The target is a TfoX N-terminal domain-containing protein from Mucilaginibacter: MVNEALLNRIREALMDVSPIYEKRMFGGICFMVDDKLCICVNKEEALFRINPDDFEEALEMDGVRPMQQQKRIAKGYVFVHEDALNDKREFDNWINKALEYNKVAKASKKKKA

The starting binder is a nanobody: QVQLVESGGGSVQAGGSLRLSCAASGNTDDVDAYGWFRQAPGKEREGVAALFTEVPMTYYADSVKGRFTVSLDNAKNTVYLQMNSLKPEDTALYYCAAALNVRWDKGLSESEYDYWGQGTQVTVSA

Backbone model:
């Protein structure tokens, strides 16, 4: 199940971003920017791919947790609870962090000719 | 829409190594995760290892941690399972599977996987 309100809010925030498309992933919907994972939305949280150098600082913020399973941590991938995104300034900061990192991020899949 | 063909199974003595391969074809760009599952005689099929295609996350069953490594060669659309320090209890039919949309924390849940190979037998003798 996807948080439709949060999804639409992020769609609006990304309306001028190109190239972009949506893809079903991780039990939710992910925004692929320049063929790279940028932001995903599930039921209660949004996933942001941010600069790994800022990862530890980001984890100190309220409502933020790492993408972690079995003690493995995906550095640079953070889940931010929707309650922490209610404030427009904080929401915009998260959008901008993800978009800035997307400029230098590497795609996980090799693009086929 | 996704076809999976496993190879690399066989017989090996305890302590040995094998590398399984799974060649994926079809709509592989839609694959969210690849998984390796196994079924020993008289047991239910269990998740062994999984890899997500868009994030650097891999998952392992506790029984294989430190001994098995899953990897993906995107250029060849081939998933590997490197199995080291093999034990007789690793004897099983090993399956490759692909999921189009799986929750990031459900990588070892077989019910999340949409496409399956036919399996390759691994036999580990004492």
């Amino acid at each position: 199940m996807v948080n439709e309100a949060l999804l639409n809010r992020i769609r609006e925030a990304l309306m001028d971003v190109s190239p972009i498309y949506e893809k079903r992933m991780f039990g939710g919907i992910c925004f692929m920017v320049d063929d790279k994972l940028c932001i995903c939305v599930n039921k209660e949280e949004a996933l942001f791919r941010i600069n790994p150098d800022d990862f530890e600082e980001a984890l100190e913020m309220d409502g933020v947790r790492p993408m972690q399973q079995q003690k493995r941590i995906a550095k640079g991938y953070v889940f931010v609870h929707e309650d922490a995104l209610n404030d427009k300034r904080e929401f915009d900061n998260w959008i901008n962090k993800a978009l800035e990192y997307n400029k230098v991020a590497k795609a996980s899949k090799k693009k086929k000719a | 829409q996704v076809q999976l063909v496993e190879s690399g199974g066989g017989s090996v003595q305890a302590g040995g190594s094998l590398r399984l391969s799974c060649a994926a074809s079809g709509n592989t760009d839609d694959v969210d995760a690849y998984g390796w599952f196994r079924q020993a005689p008289g047991k239910e099929r269990e998740g062994v290892a999984a890899l997500f295609t868009e994030v650097p996350m891999t998952y392992y069953a506790d029984s294989v941690k430190g001994r098995f490594t899953v990897s993906l060669d995107n250029a060849k659309n081939t998933v590997y399972l490197q199995m080291n320090s093999l034990k007789p209890e690793d004897t099983a039919l090993y399956y490759c599977a692909a999921a189009l949309n799986v929750r990031w924390d459900k990588g070892l849940s077989e019910s999340e996987y949409d496409y399956w190979g036919q399996g390759t037998q691994v036999t580990v003798s004492a």

Numbering is sequential along each chain and follows no antibody scheme. The site centers on target Phe26, in a loop following Lys23, Arg24 and Met25. Nearby, the target offers hydrophobic surface at Met67 and Tyr77, a polar stretch from Gln68 to Arg72, and a lysine-rich tail around Lys109. All three of the nanobody's binding loops, CDR1, CDR2 and CDR3, reach Phe26. Every structure, gain, loss and tie described here is a computational estimate, not a measurement.

## Candidate 1: V55N and D105Y

Binder Val55, in CDR2, rests against target Phe26, Met67 and Tyr77, while Asp105 in CDR3 grazes target Gln69. Once both substitutions are in the sequence, predicted affinity is far lower. No reliable pose emerges. A polar amide may suit that hydrophobic patch poorly, though D105Y could share the blame.

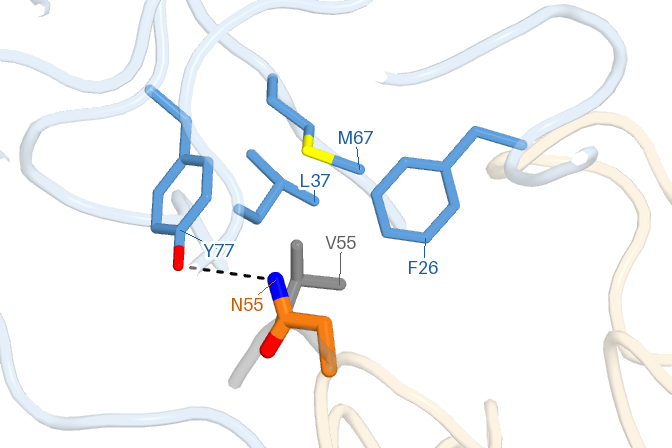
V55N is shown with target Phe26, Met67 and Tyr77, with the old side chain gray, the new one orange and target residues blue. Each close-up shows one of several predicted models, with close polar atoms joined by dashes; some don't hold up in repeat predictions, and the text doesn't count them.

## Candidate 2: V55I and K106R

The same valine now changes alongside CDR3's Lys106, which has no lasting target contact. When the pair is modeled, the complex is about as stable as before. Isoleucine keeps valine's three partners, so its extra carbon seems tolerated without clear benefit. The starting design remains the running best.

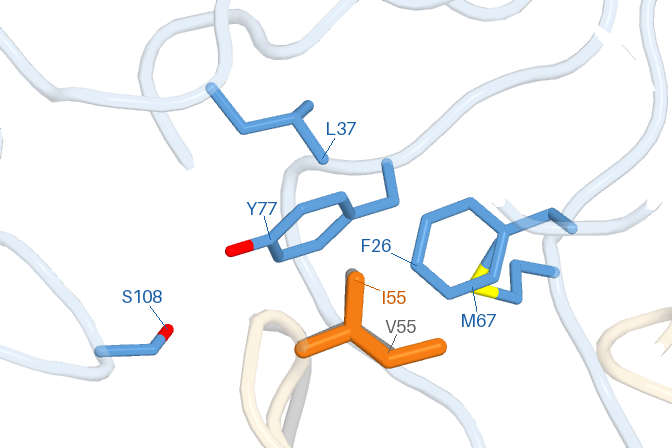
V55I appears among target Phe26, Leu37, Met67 and Tyr77.

## Candidate 3: F52Y and M57F

In CDR2, Phe52 touches target Phe26, and Met57 lies along target Met67, Gln68, Gln69, Arg72 and Ala74. Relative to the running best, this pair is predicted to favor complex formation, and both substitutions are carried forward.

Binder Tyr52 keeps the same partner, while Phe57 trades target Gln68 and Arg72 for Phe26 and Tyr77. Joining those aromatic rings plausibly helps, although neither substitution is tested alone.

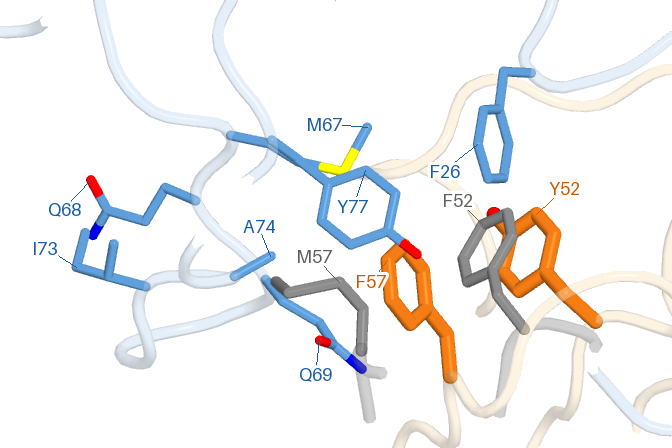
M57F and F52Y are drawn with target Phe26, Met67, Gln69 and Tyr77.

## Candidate 4: E54Y and D105P

Glu54 in CDR2 forms a salt bridge with target Lys23 and contacts Met25, Met32 and Ser108; binder Asp105 has no steady partner. With both substitutions in place, the binder is predicted to fall far short of the running best. There is no trustworthy pose to explain why, but proline restricts the backbone and could distort CDR3.

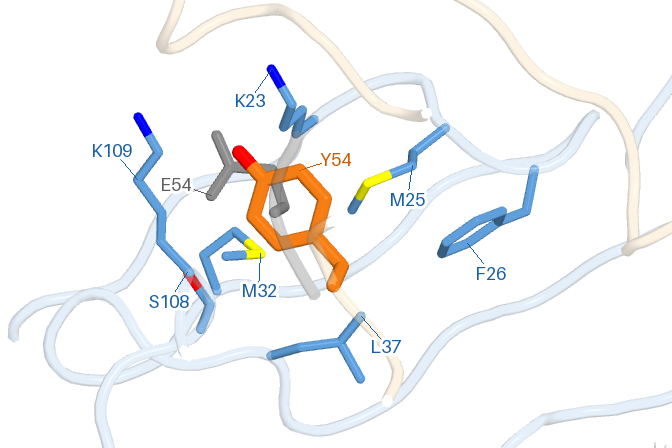
E54Y is shown near target Lys23, Met25, Met32 and Lys109.

## Candidate 5: F57R and Y59W

Binder Phe57 sits among target Phe26, Met67 and Tyr77, and its CDR2 neighbor Tyr59 meets target Gln69 and Gln70. Here the substitutions lower predicted binding. Arg57 reaches only target Gln68, hydrogen-bonding to its backbone, and Trp59 finds no stable contact. Lost packing at both positions probably outweighs the new bond.

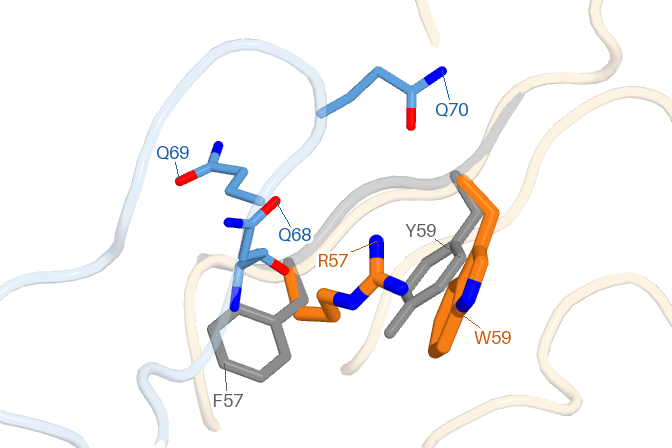
F57R and Y59W appear with target Gln68, Gln69 and Gln70, with the old binder laid onto the new pose.

## Candidate 6: R103L and L108R

In CDR3, Arg103 only brushes target Phe26 and Gly27, as Leu108 does target Gln70. Once the pair is introduced, affinity is expected to drop. Both new side chains make fuller contact, Leu103 with target Phe26 and Arg108 with target Gln70. However, the pose shifts and binder Tyr52 and Phe57 both lose Phe26, which may cost more than CDR3 gains.

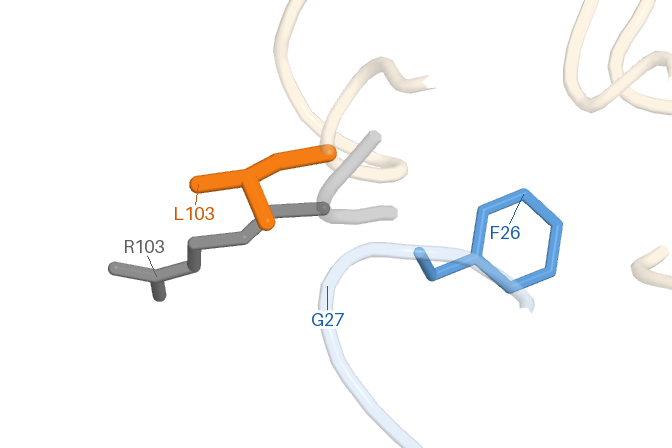
R103L is drawn beside target Phe26 and Gly27.

## Candidate 7: D32P and T58V

Asp32 in CDR1 touches target Met25 and hydrogen-bonds to the Phe26 backbone; Thr58 in CDR2 has a backbone hydrogen bond with target Gln69. When these substitutions are modeled, the complex is destabilized. Pro32 retains only the Met25 contact, and Val58 just skims target Arg72. The missing hydrogen bonds may matter, as may binder Phe57 losing its aromatic partners.

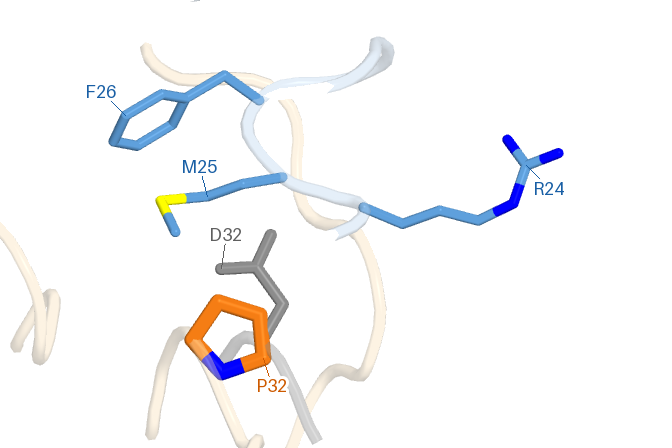
D32P is shown with target Arg24, Met25 and Phe26.

## Candidate 8: F57V and N101S

Binder Phe57 spans the hydrophobic patch, while Asn101 in CDR3 hydrogen-bonds to the target backbone from Met25 through Gly28. Relative to the running best, this candidate strongly disfavors complex formation in the model. Val57 keeps only target Met67, and Ser101 bonds only to target Gly27. Both replacements look too short to do their predecessors' work.

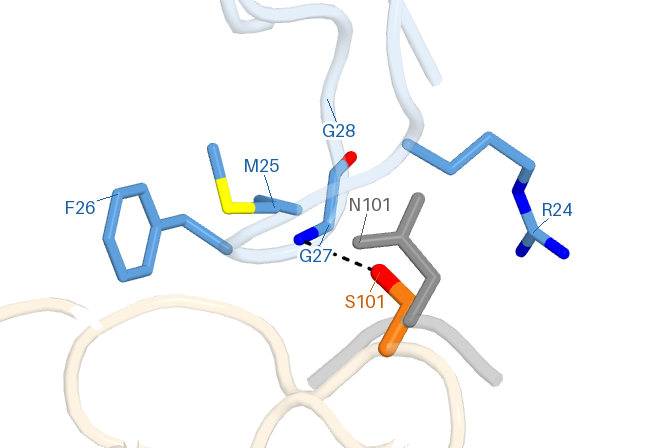
N101S appears beside target Arg24 through Gly28.

## Candidate 9: N101Y and W104A

Binder Asn101 holds that same target loop, and Trp104, also in CDR3, covers target Phe26, Met67 and Phe79. With both replaced, the binder is expected to underperform the running best by a wide margin. No dependable pose is found. Alanine removes a large hydrophobic surface and tyrosine may crowd the loop, so either could be responsible.

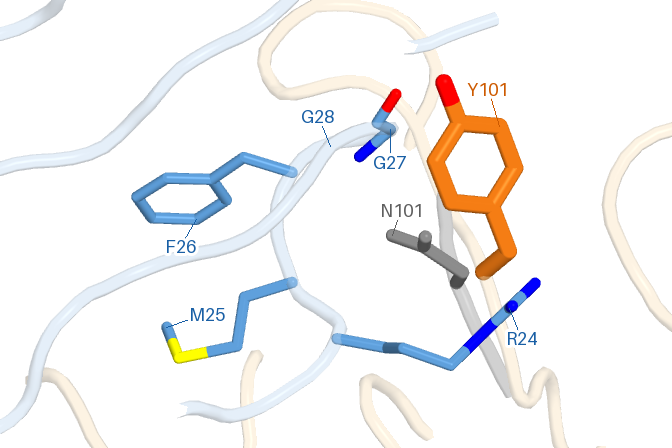
N101Y is drawn with target Arg24 through Gly28, with the variant laid onto the earlier design's pose.

## Candidate 10: T28Q and Y52M

Thr28 in CDR1 makes no steady contact, whereas binder Tyr52 leans on target Phe26. Here the pair sharply lowers computed binding. Gln28 stays unengaged and Met52 still reaches Phe26, but binder Phe57 loses target Tyr77 and binder Trp104 loses Phe26. A ring at position 52 may help organize the surrounding aromatic side chains.

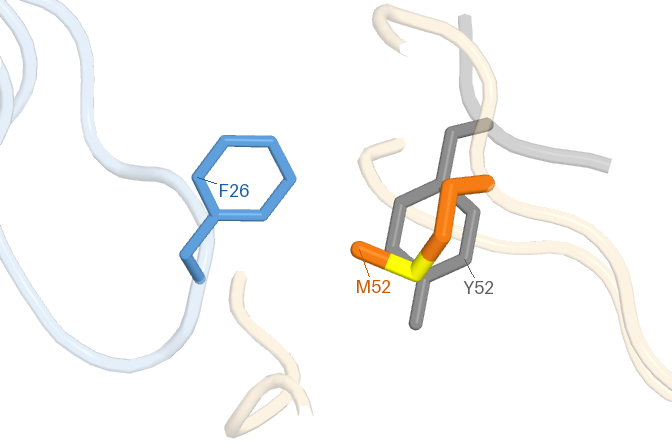
Y52M is shown against target Phe26.

## Candidate 11: D32E and R103N

Binder Asp32 bonds to the backbone of target Phe26, a residue that binder Arg103 scarcely reaches. Once these substitutions are made, predicted affinity is much lower. The model settles on no convincing pose, so contacts cannot explain the loss; glutamate may simply be too long for this spot.

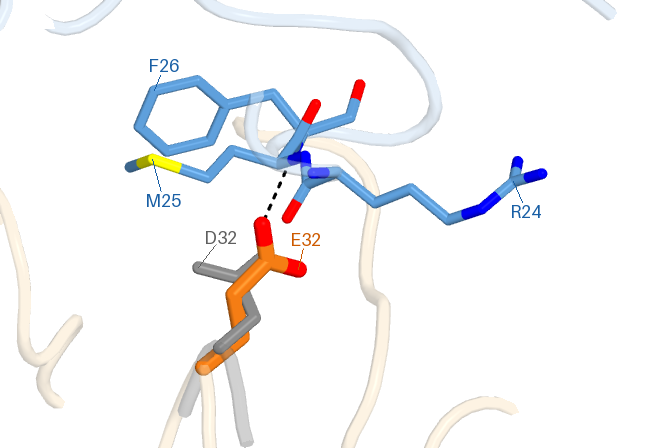
D32E appears with target Arg24, Met25 and Phe26.

## Candidate 12: Y52F and F57V

Binder Tyr52 and Phe57 both touch target Phe26, with Phe57 extending across to target Tyr77. When the pair is modeled, the complex is less stable. Phe52 preserves its contact, but Val57 again reaches only target Met67. Losing the ring at position 57 seems the likelier cause.

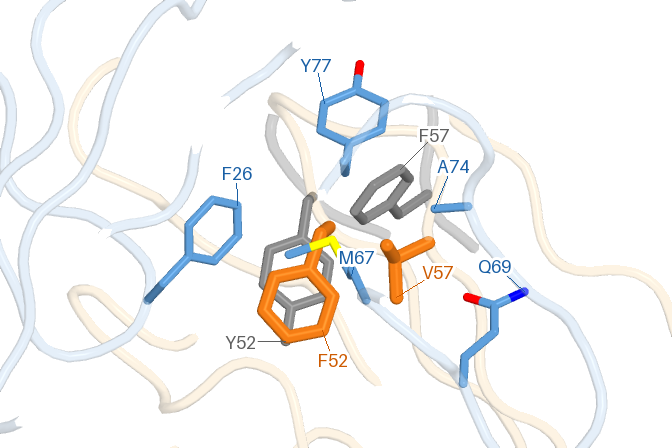
F57V and Y52F are drawn with target Phe26, Met67 and Tyr77.

## Candidate 13: F57I and Y59R

Binder Phe57 covers the hydrophobic patch, with Tyr59 alongside on target Gln69 and Gln70. Relative to the running best, these substitutions are predicted to disfavor complex formation heavily. No credible pose results, but the outcome fits the other candidates that give up Phe57, each of which also carries a second change.

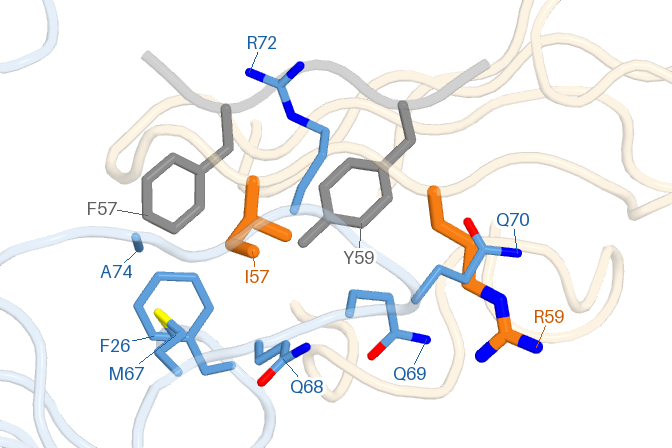
F57I and Y59R are shown near target Phe26, Met67, Gln69 and Gln70.

## Candidate 14: D32S and R103L

Binder Asp32 contacts target Met25 and the Phe26 backbone, while binder Arg103 sits at the edge of that loop. With this pair in place, the binder is predicted to outbind the running best, and both substitutions are kept.

Ser32 stays on Met25 without the hydrogen bond, and Leu103 makes only glancing contact. Elsewhere, binder Val31 gains a backbone hydrogen bond with target Lys23, and binder Val55 reaches target Leu37. The local contacts explain little; a small polar residue at position 32 may let CDR1 settle differently.

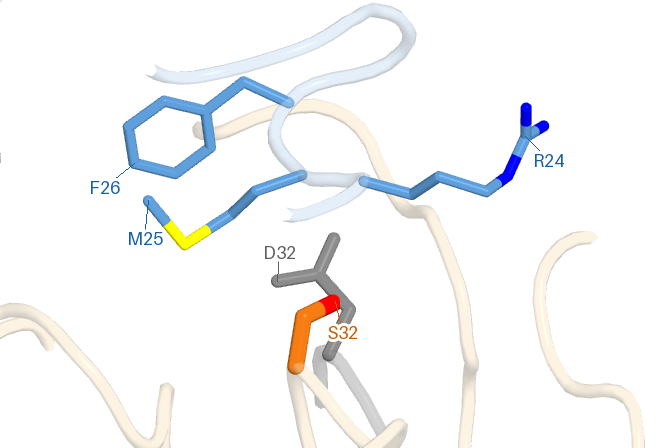
D32S appears beside target Arg24, Met25 and Phe26.

## Candidate 15: E54Y and N101D

Binder Glu54 now forms salt bridges with target Lys23 and Lys109, and binder Asn101 still bonds to the target backbone from Met25 through Gly28. Here the substitutions raise predicted binding, and both enter the running best.

The pose shifts. Tyr54 nestles among target Tyr21, Lys23, Met25, Met32, Asp35 and Lys109, hydrogen-bonding to Tyr21 and Lys109 and pairing its backbone with that of Leu37. Asp101 gives up the loop hydrogen bonds and touches only target Arg24, whose charge complements it. The tyrosine's broad contact probably repays those losses. Yet E54Y fares very poorly in candidate 4, so its companion substitution or the surrounding sequence appears to matter.

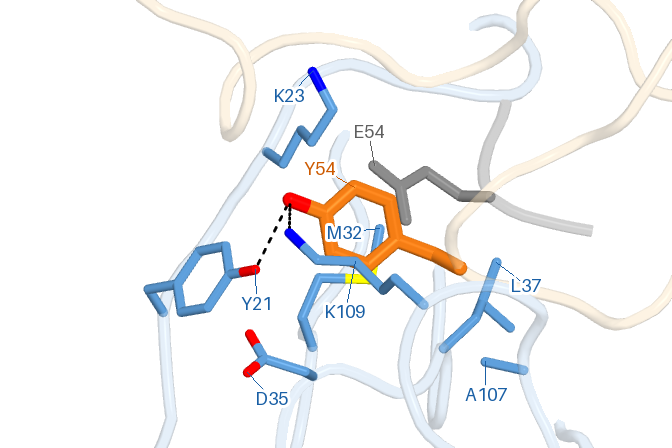
E54Y is drawn among target Tyr21, Lys23, Met32, Asp35, Leu37 and Lys109.

## Candidate 16: Y59L and L103R

In the shifted pose, binder Tyr59 lies on target Arg72 and binder Leu103 on target Phe26. Once both are replaced, affinity is predicted to be lower. The binder moves again, with Leu59 meeting target Gln69 and Gln70 and Arg103 hardly reaching Phe26. Leucine may suit that ring better than charged arginine does, though Y59L could also contribute.

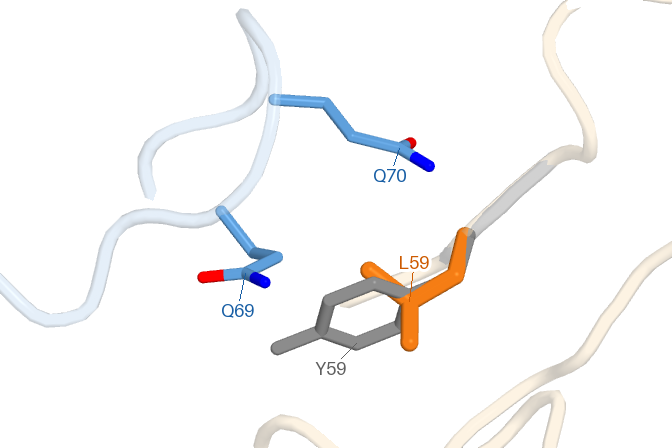
Y59L is shown with target Gln69 and Gln70, with the old binder laid onto the new pose.

## Candidate 17: S32D and G107L

Binder Ser32 hydrogen-bonds to target Lys23 and touches Met25; Gly107 in CDR3 has no regular partner. When this pair is modeled, the complex is greatly destabilized. Asp32 forms a salt bridge with Lys23 and Leu107 stays unengaged, but the pose shifts and binder residues 51 to 53 lose contacts with target Ser108. The new charge pair may come at the expense of CDR2's hold on the tail.

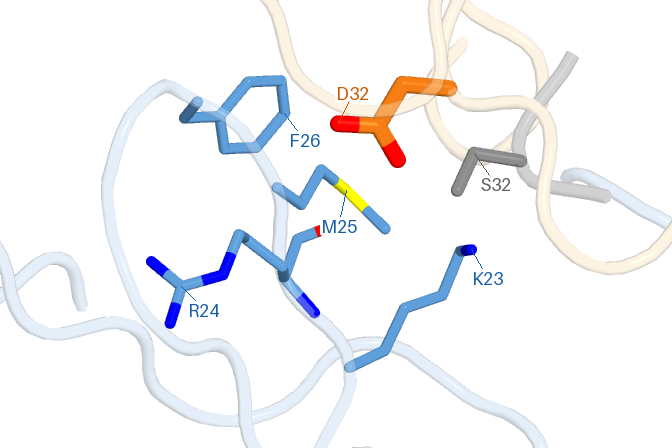
S32D appears with target Lys23, Arg24, Met25 and Phe26.

## Candidate 18: S32D and L103R

Binder Ser32, on target Lys23 and Met25, and binder Leu103, on target Phe26, both revert to their starting residues. Relative to the running best, the reversal is computed to disfavor complex formation strongly. Asp32 again pairs with Lys23 in a shifted pose, Arg103 only grazes Phe26, and binder Asp29 loses its salt bridge to target Lys109. Both large losses involving S32D point toward the aspartate, without isolating it.

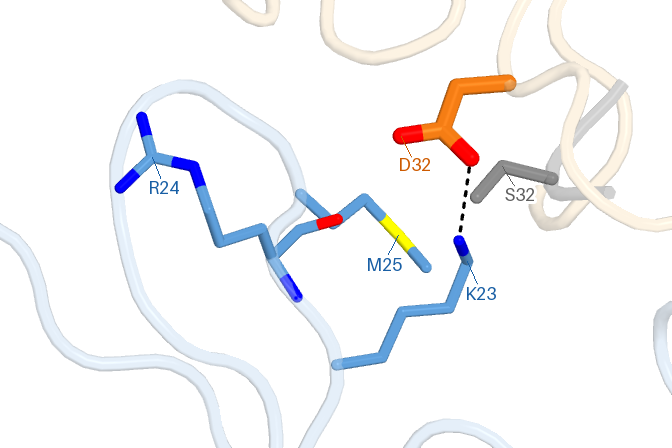
S32D is drawn beside target Lys23, Arg24 and Met25.

## What the target asks of a binder

The overall best is candidate 15: QVQLVESGGGSVQAGGSLRLSCAASGNTDDVSAYGWFRQAPGKEREGVAALYTYVPFTYYADSVKGRFTVSLDNAKNTVYLQMNSLKPEDTALYYCAAALDVLWDKGLSESEYDYWGQGTQVTVSA

It carries D32S, F52Y, E54Y, M57F, N101D and R103L. It is predicted to bind far better than the starting design, with moderate confidence in the modeled interface.

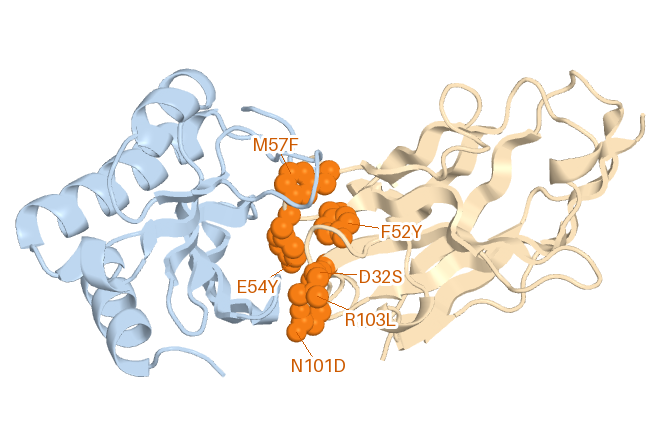
The whole final complex shows the target in pale blue and the binder in pale orange, with side chains that differ from the start as orange spheres.

The predictions favor surrounding target Phe26 with aromatic and hydrophobic side chains, here binder Tyr52, Phe57, Leu103 and Trp104, while binder Val102 pairs with its backbone. They favor valine or isoleucine at binder position 55, a small polar serine at 32, and tyrosine at 54, reaching target Tyr21 and Met32, together with aspartate at 101. Backbone hydrogen bonds between CDR2 and target Ser108 and Lys109, plus binder Asp29's salt bridge, hold the target's tail.

Because substitutions come in pairs, the cautions are inferences. The predictions argue against removing the rings at binder positions 52, 57, 59 and 104, and against asparagine at 55, proline at 105, or proline or an acidic residue at 32. They also discourage adding a local contact that pulls CDR2 away from target Phe26 or the tail.